# Fitting a helical minibinder to a DUF1476 protein

How can a small binder cover greasy side chains that lie among charged ones? That is the problem posed by this DUF1476 domain-containing protein from Rhodospirillales, whose helices and loops mix hydrocarbon with acidic and basic groups. The structures and outcomes described here all come from computation, and none has been checked by experiment.

Target sequence: MGGFDEREKAFEAKYHLDEELAFKIGVRRAKLLGLWVAEQLGLSGEAGVVYARKAVEADLGDSAHVGLLAKLRTDLLAGGKDAAVGRLADEFHRLEAEARGQIVAEVTAGKQAIPPE

The starting binder has 87 residues and three helices: SREELKEKIEPLLLHLAYLIHVLRKASNSPEFKEIIEEALELIRKFSDALDELIANDSSEESYEELIRQLKRVIREVRRAVREARSQ

Computed backbone of the complex, before any changes:
């Protein structure tokens, strides 16, 4: 009987999938926050998409999200959007659930599949 | 189609970003730090290249070439992750 070995392998596979999933959710949250800030700044369409991508890039390699939040605060202040600066932390926390929902739906629909090498 | 090819690029970029995250956690050696910095810059370059392809209404072949290049970089970083874990 290989139930113990299969459970151990399933746990390891699930752990690695959960780790990558958690990473993807974090990146999606940064994208969504970037899009929210772009909206506050009056950026729409492609300009908003580009802005959100730059926000994601500012968050890469920074587990404390210092680069992301500093960029977004600076841009909002430069745009005269002081009220939005005050909402930034709340939006950052609120967007985790939305990011999770989007990533899970995309994985379920096969849109997050990585083509084999 | 071009739309299907466009949809494949973001997941590949995200996977590359994940591998860089894993590599950083696996080792602090100067060799891997250089690979990490180069790969992060490549993510920015691939993102810019995608925007250019979209803006120029480029051919399917151009998207396929970008995907091939991205997959090549993913393989290189994946090898670095394996090497870091074996140390």

Each variant is made from the running best and compared with it.

## Opposite the target's loops

What does P11Y, in binder helix 1, do?

Result: The modelled interaction is essentially unchanged, so the starting design stays. Pro11 only grazes target Lys111 and Ile114, whereas tyrosine rests against Pro115. Meanwhile, binder Glu10 loses its salt bridge to target Lys31, and binder Arg75 leaves target Glu117, perhaps offsetting the new contact.

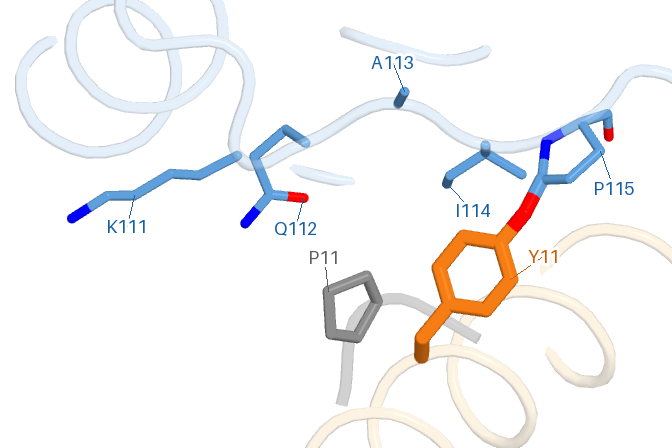
P11Y near target Lys111, Ile114 and Pro115, with the old side chain gray, the new one orange and target residues blue. Here and below, any dashes link polar atoms that lie close in one sampled model; only those that persist from model to model count as bonds in the text.

How does L40F fare in helix 2?

Result: The modelled interaction gets stronger, and this variant becomes the running best. Leucine touches target Leu60, while phenylalanine reaches Gly61 too. Glycine leaves the backbone exposed, which plausibly suits a flat ring. Binder Leu12 also gains contact with target Ile114.

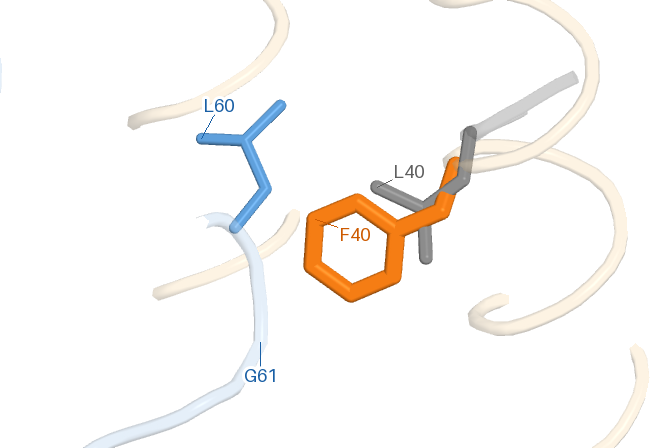
L40F beside target Leu60 and Gly61.

What follows from I43Y, a turn further along?

Result: A much stronger modelled interaction makes this the running best. Isoleucine meets target Leu60, and tyrosine spans both Leu60 and Glu57. A ring with a polar tip probably suits this boundary between hydrocarbon and charge. Changes elsewhere may contribute: binder Glu10 pairs with target Arg53, and binder His15 gains a hydrogen bond to target Lys24.

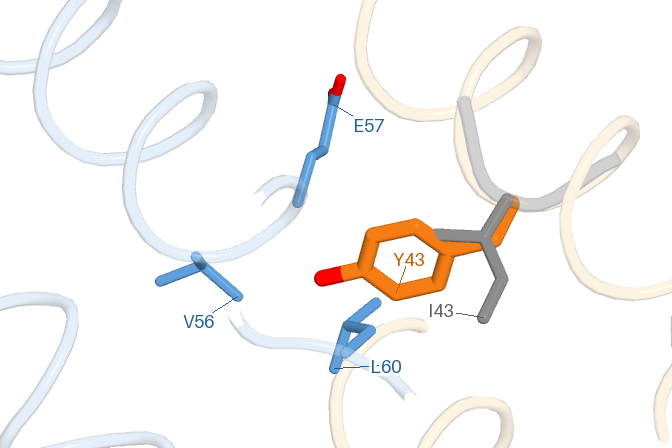
I43Y with target Val56, Glu57 and Leu60.

What about P11A/F40Y, which alters helices 1 and 2 together?

Result: The modelled interaction strengthens, and both replacements are carried forward. Tyr40 keeps the contact with target Leu60 and adds a hydrogen bond to the Gly61 backbone. Ala11 touches target Gln112, as proline does in the preceding design, and alanine generally suits a helix better. Binder Glu7 gains a salt bridge to target Lys111, and binder Arg78 hydrogen-bonds to the backbone of target Pro115. Neither replacement can be credited alone.

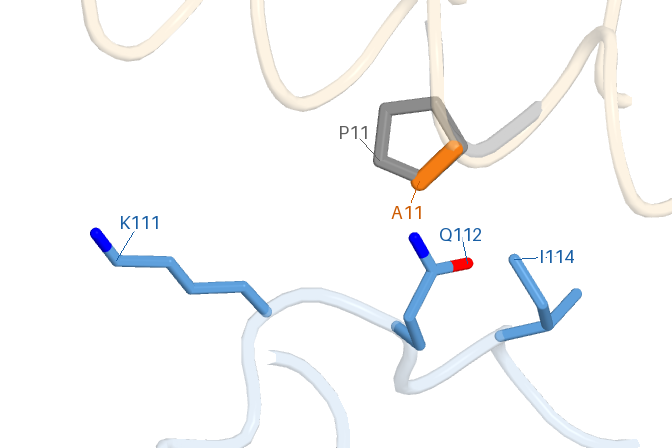
P11A near target Lys111, Gln112 and Ile114.

## Among the target's lysines and arginines

How does helix 1 respond to E10F/L14H?

Result: The modelled interaction gets much weaker, and the pair is discarded. Phe10 lies against target Arg53 but cannot form glutamate's salt bridge. Leu14 nestles against target Lys24 and Val27, whereas the more polar histidine merely brushes Phe23 and Val27. Binder positions 7, 11 and 12 also lose their hold on the target's C-terminal loop. Either replacement, or both, could be responsible.

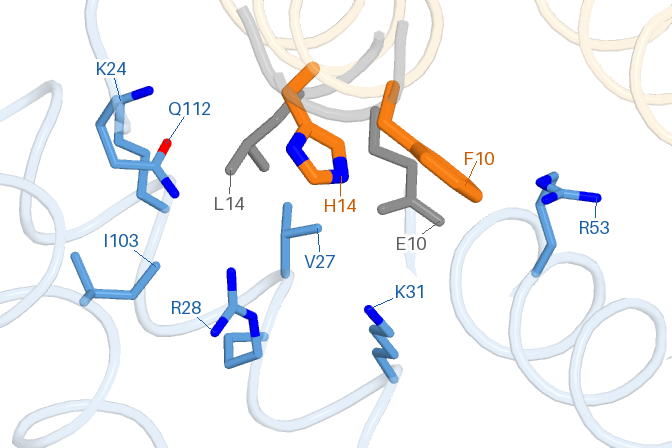
E10F/L14H with target Lys24, Val27, Lys31 and Arg53.

What is the effect of H15R in the same helix?

Result: It weakens the modelled interaction, so histidine stays. His15 hydrogen-bonds to target Lys24 and fits against both Lys24 and Ile114. Arginine finds no lasting partner, possibly because it is long and positively charged beside a lysine. The loop contacts of binder positions 7, 11 and 12 disappear again.

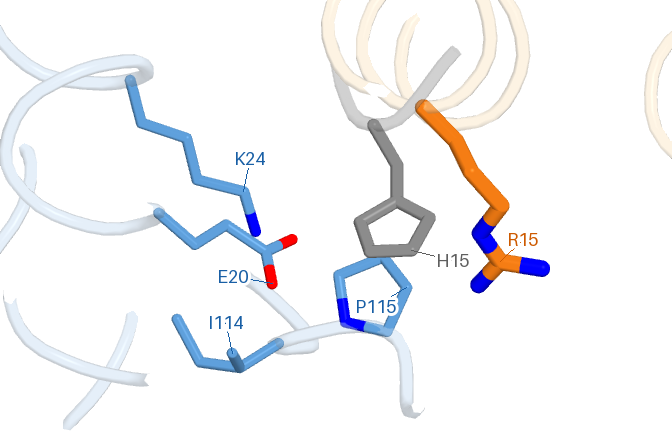
H15R near target Glu20, Lys24 and Ile114.

In helix 2, what does L50R bring?

Result: The modelled interaction is far weaker, and Leu50 is retained. Leucine lies against target Arg53, whose side chain offers hydrocarbon as well as charge. Arg50 puts a second positive charge there, making repulsion a likely cause. Binder Tyr43 also loses target Glu57, and the His15 hydrogen bond goes.

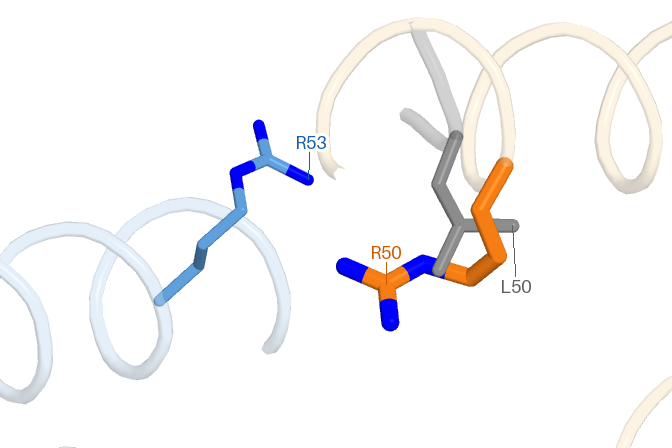
L50R beside target Arg53.

What happens with E7R, early in helix 1?

Result: This charge reversal gives a weaker modelled interaction and is dropped. Glutamate's salt bridge with target Lys111 gives way to neighboring positive charges. A new hydrogen bond from binder Tyr18 to the backbone of target His16 apparently does not compensate.

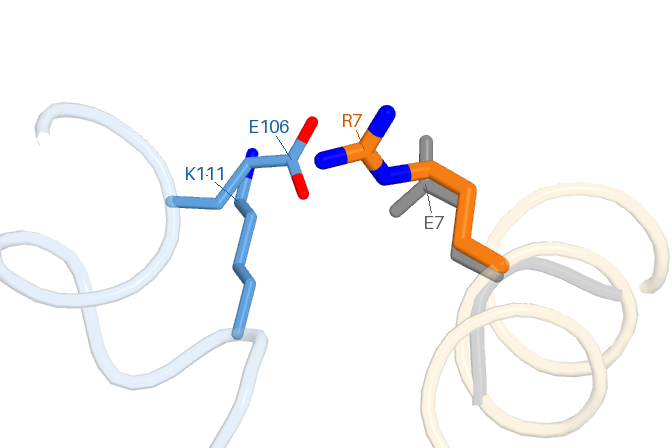
E7R near target Glu106 and Lys111.

How does L14I, a swap of isomers in helix 1, compare?

Result: The modelled interaction weakens, so leucine remains. Isoleucine still touches target Lys24 and Val27, but binder positions 7, 11 and 12 lose their loop contacts. Branching nearer the backbone may alter how the helix sits, which suggests that shape matters here as well as hydrophobicity.

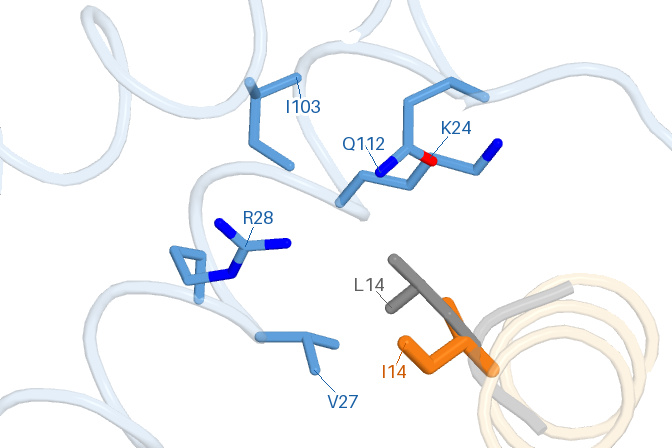
L14I with target Lys24, Val27 and Gln112.

## Around target Phe23

What comes of K8G/Y18E, both in helix 1?

Result: The modelled interaction holds about level, and neither replacement is kept. Position 8 has no persistent target contact as lysine or glycine. Tyr18 rests on target Glu20 and Phe23, while Glu18 meets Val27 and forms a salt bridge with Lys24. The binder shifts, giving up the loop contacts at positions 7, 11 and 12 as its Lys6 pairs with target Glu46. This looks like an exchange of comparable arrangements.

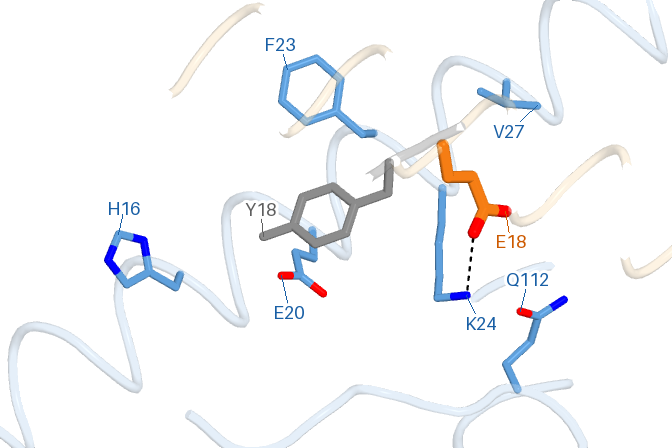
Y18E with target Glu20, Phe23, Lys24 and Val27.

How does H21F perform, further along helix 1?

Result: The modelled interaction gets much weaker, and the variant is set aside. Histidine touches target Phe23, and phenylalanine adds Glu19 and Ala22. However, binder Leu50 and Asp51 lose contact with target Arg53 and Val50, respectively, and binder Arg78 loses its hydrogen bond. The larger, nonpolar ring may gain local contact at the expense of the wider fit.

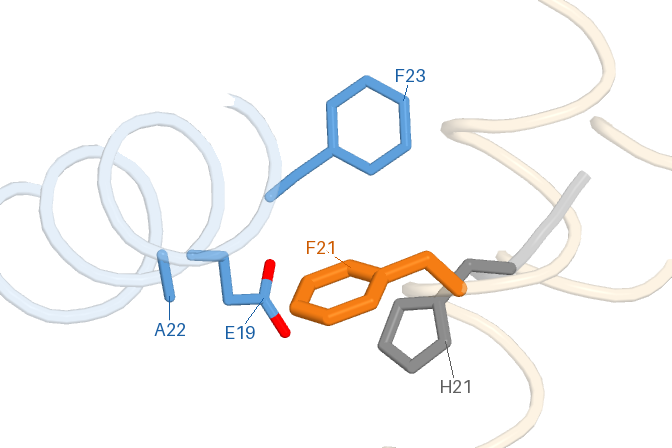
H21F beside target Glu19, Ala22 and Phe23.

And H21S at the same position?

Result: Serine leaves the modelled interaction weaker, so His21 stays. It still touches target Phe23, but binder His15 loses its hydrogen bond, and binder Lys6 approaches the like charge of target Arg53. Taken with H21F, this suggests that histidine offers a useful balance of size and polarity.

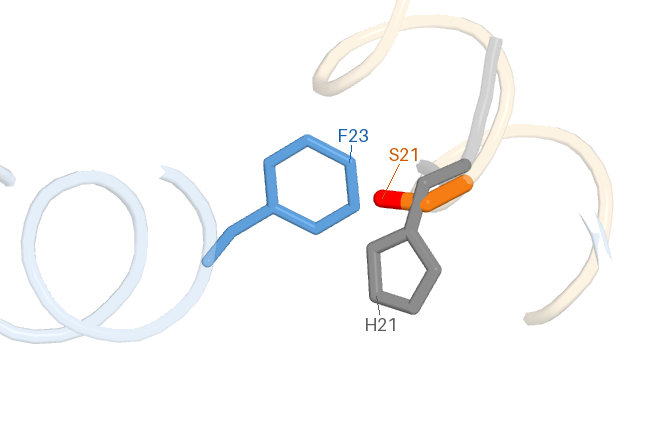
H21S beside target Phe23.

## Across the binder's three helices

What does L12M do in helix 1?

Result: The modelled interaction barely changes, and the running best stands. Methionine, also hydrophobic, takes over leucine's contact with target Ile114. The salt bridge between binder Glu7 and target Lys111 disappears without evident cost.

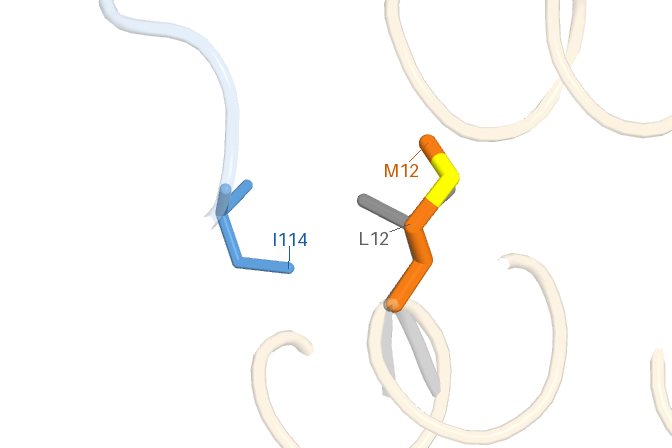
L12M beside target Ile114.

How does R44Y in helix 2 turn out?

Result: With no appreciable change in the modelled interaction, it is not adopted. Both side chains lie against target Glu57, suggesting that arginine's charge is dispensable here. Binder Glu7 again loses its salt bridge.

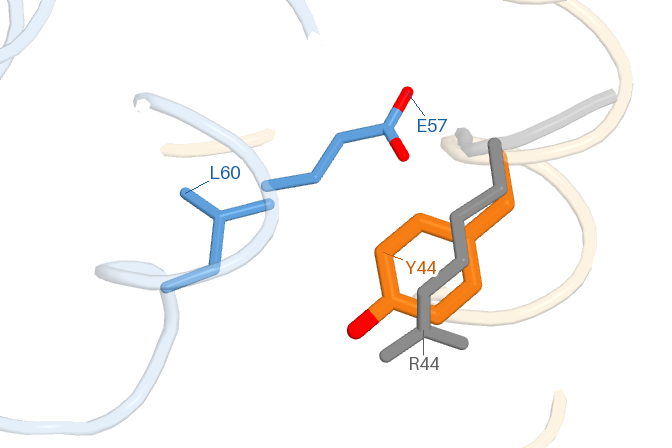
R44Y near target Glu57 and Leu60.

What is the outcome of L14Q in helix 1?

Result: A far weaker modelled interaction keeps leucine in place. Glutamine retains target Lys24 and hydrogen-bonds to Gln112, but abandons Val27. The loop contacts at binder positions 7, 11 and 12 vanish too, as with histidine and isoleucine. A new polar bond seems a poor substitute for leucine's hydrophobic fit.

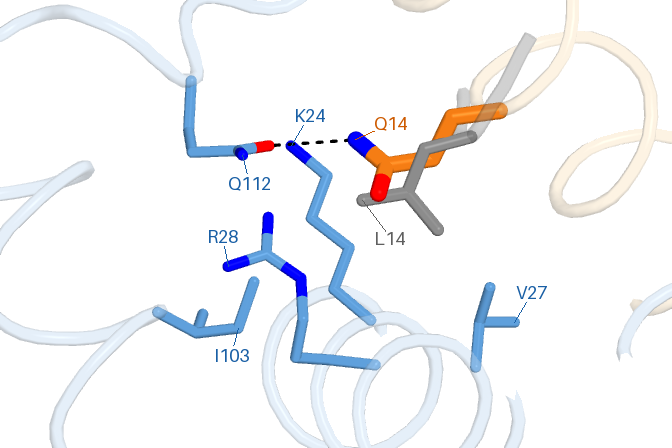
L14Q with target Lys24, Val27 and Gln112.

How does helix 2 take L50I?

Result: The modelled interaction stays much the same, and Leu50 remains. Isoleucine preserves the contact with target Arg53, and binder Glu10 gains a salt bridge to target Lys31 without clear benefit. Unlike position 14, this position appears to accept either isomer.

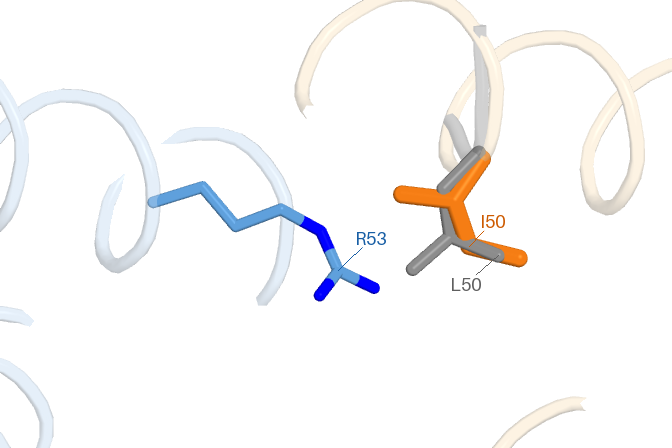
L50I beside target Arg53.

What does A11V mean for helix 1?

Result: It makes little difference to the modelled interaction, so alanine stays. Valine likewise touches target Gln112, although binder Glu7 and Leu12 lose their loop partners. As with tyrosine earlier, extra bulk here brings no apparent advantage.

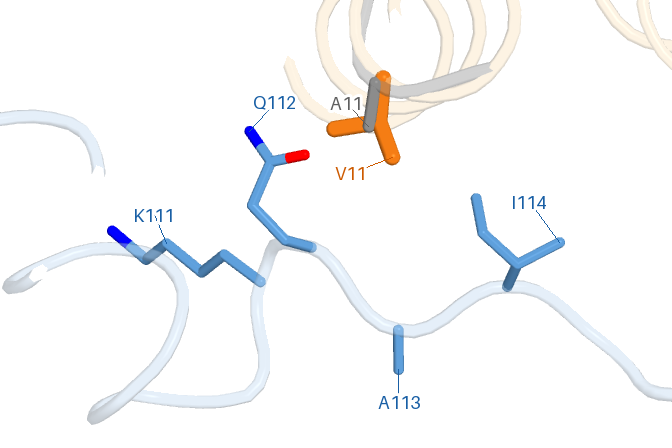
A11V near target Lys111, Gln112 and Ile114.

What about R75L in helix 3?

Result: The modelled interaction is about as strong as before, and the replacement is not kept. Leucine touches target Glu117 just as arginine does, suggesting that this contact does not depend on charge.

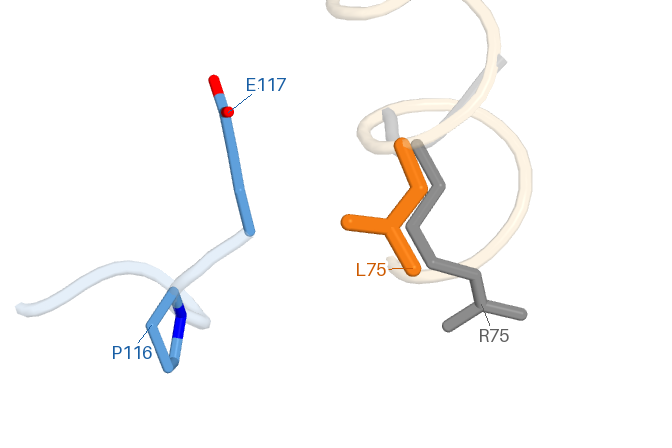
R75L near target Pro116 and Glu117.

## What this target wants from a binder

The overall best carries P11A/L40Y/I43Y. Its modelled interaction is much stronger than that of the starting design, and its interface is predicted with confidence.

Final sequence: SREELKEKIEALLLHLAYLIHVLRKASNSPEFKEIIEEAYELYRKFSDALDELIANDSSEESYEELIRQLKRVIREVRRAVREARSQ

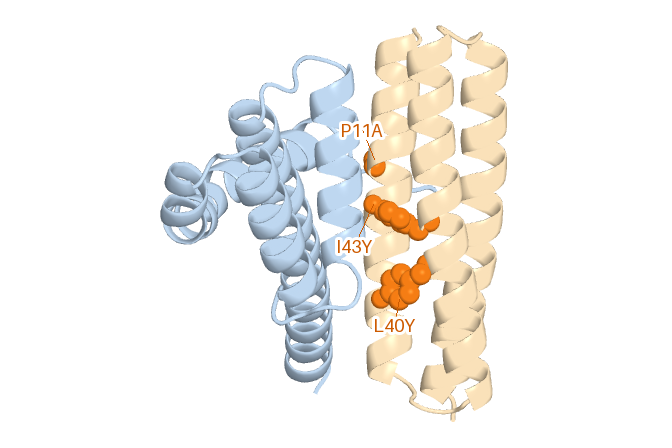
The final complex, with the target pale blue, the binder pale orange and side chains that differ from the start as orange spheres.

The predictions favor aromatic side chains at binder positions 40 and 43, covering target Leu60 and reaching Gly61 and Glu57. Tyr43 brings the largest single gain. Along helix 1, they favor leucine at 14 against target Lys24 and Val27, histidine at 15 beside Lys24 and Ile114, and histidine at 21 against Phe23. Target Arg53 suits leucine or isoleucine at binder position 50. It also pairs with binder Glu10, though that residue is never varied alone.

Binder positions 11, 12, 44 and 75 are more forgiving in these models. The predictions argue against arginine at 7, 15 or 50, all near positive target residues, against polar or beta-branched replacements for Leu14, and against exchanging His21 for phenylalanine or serine. They favor a new contact most when the rest of the interface holds together.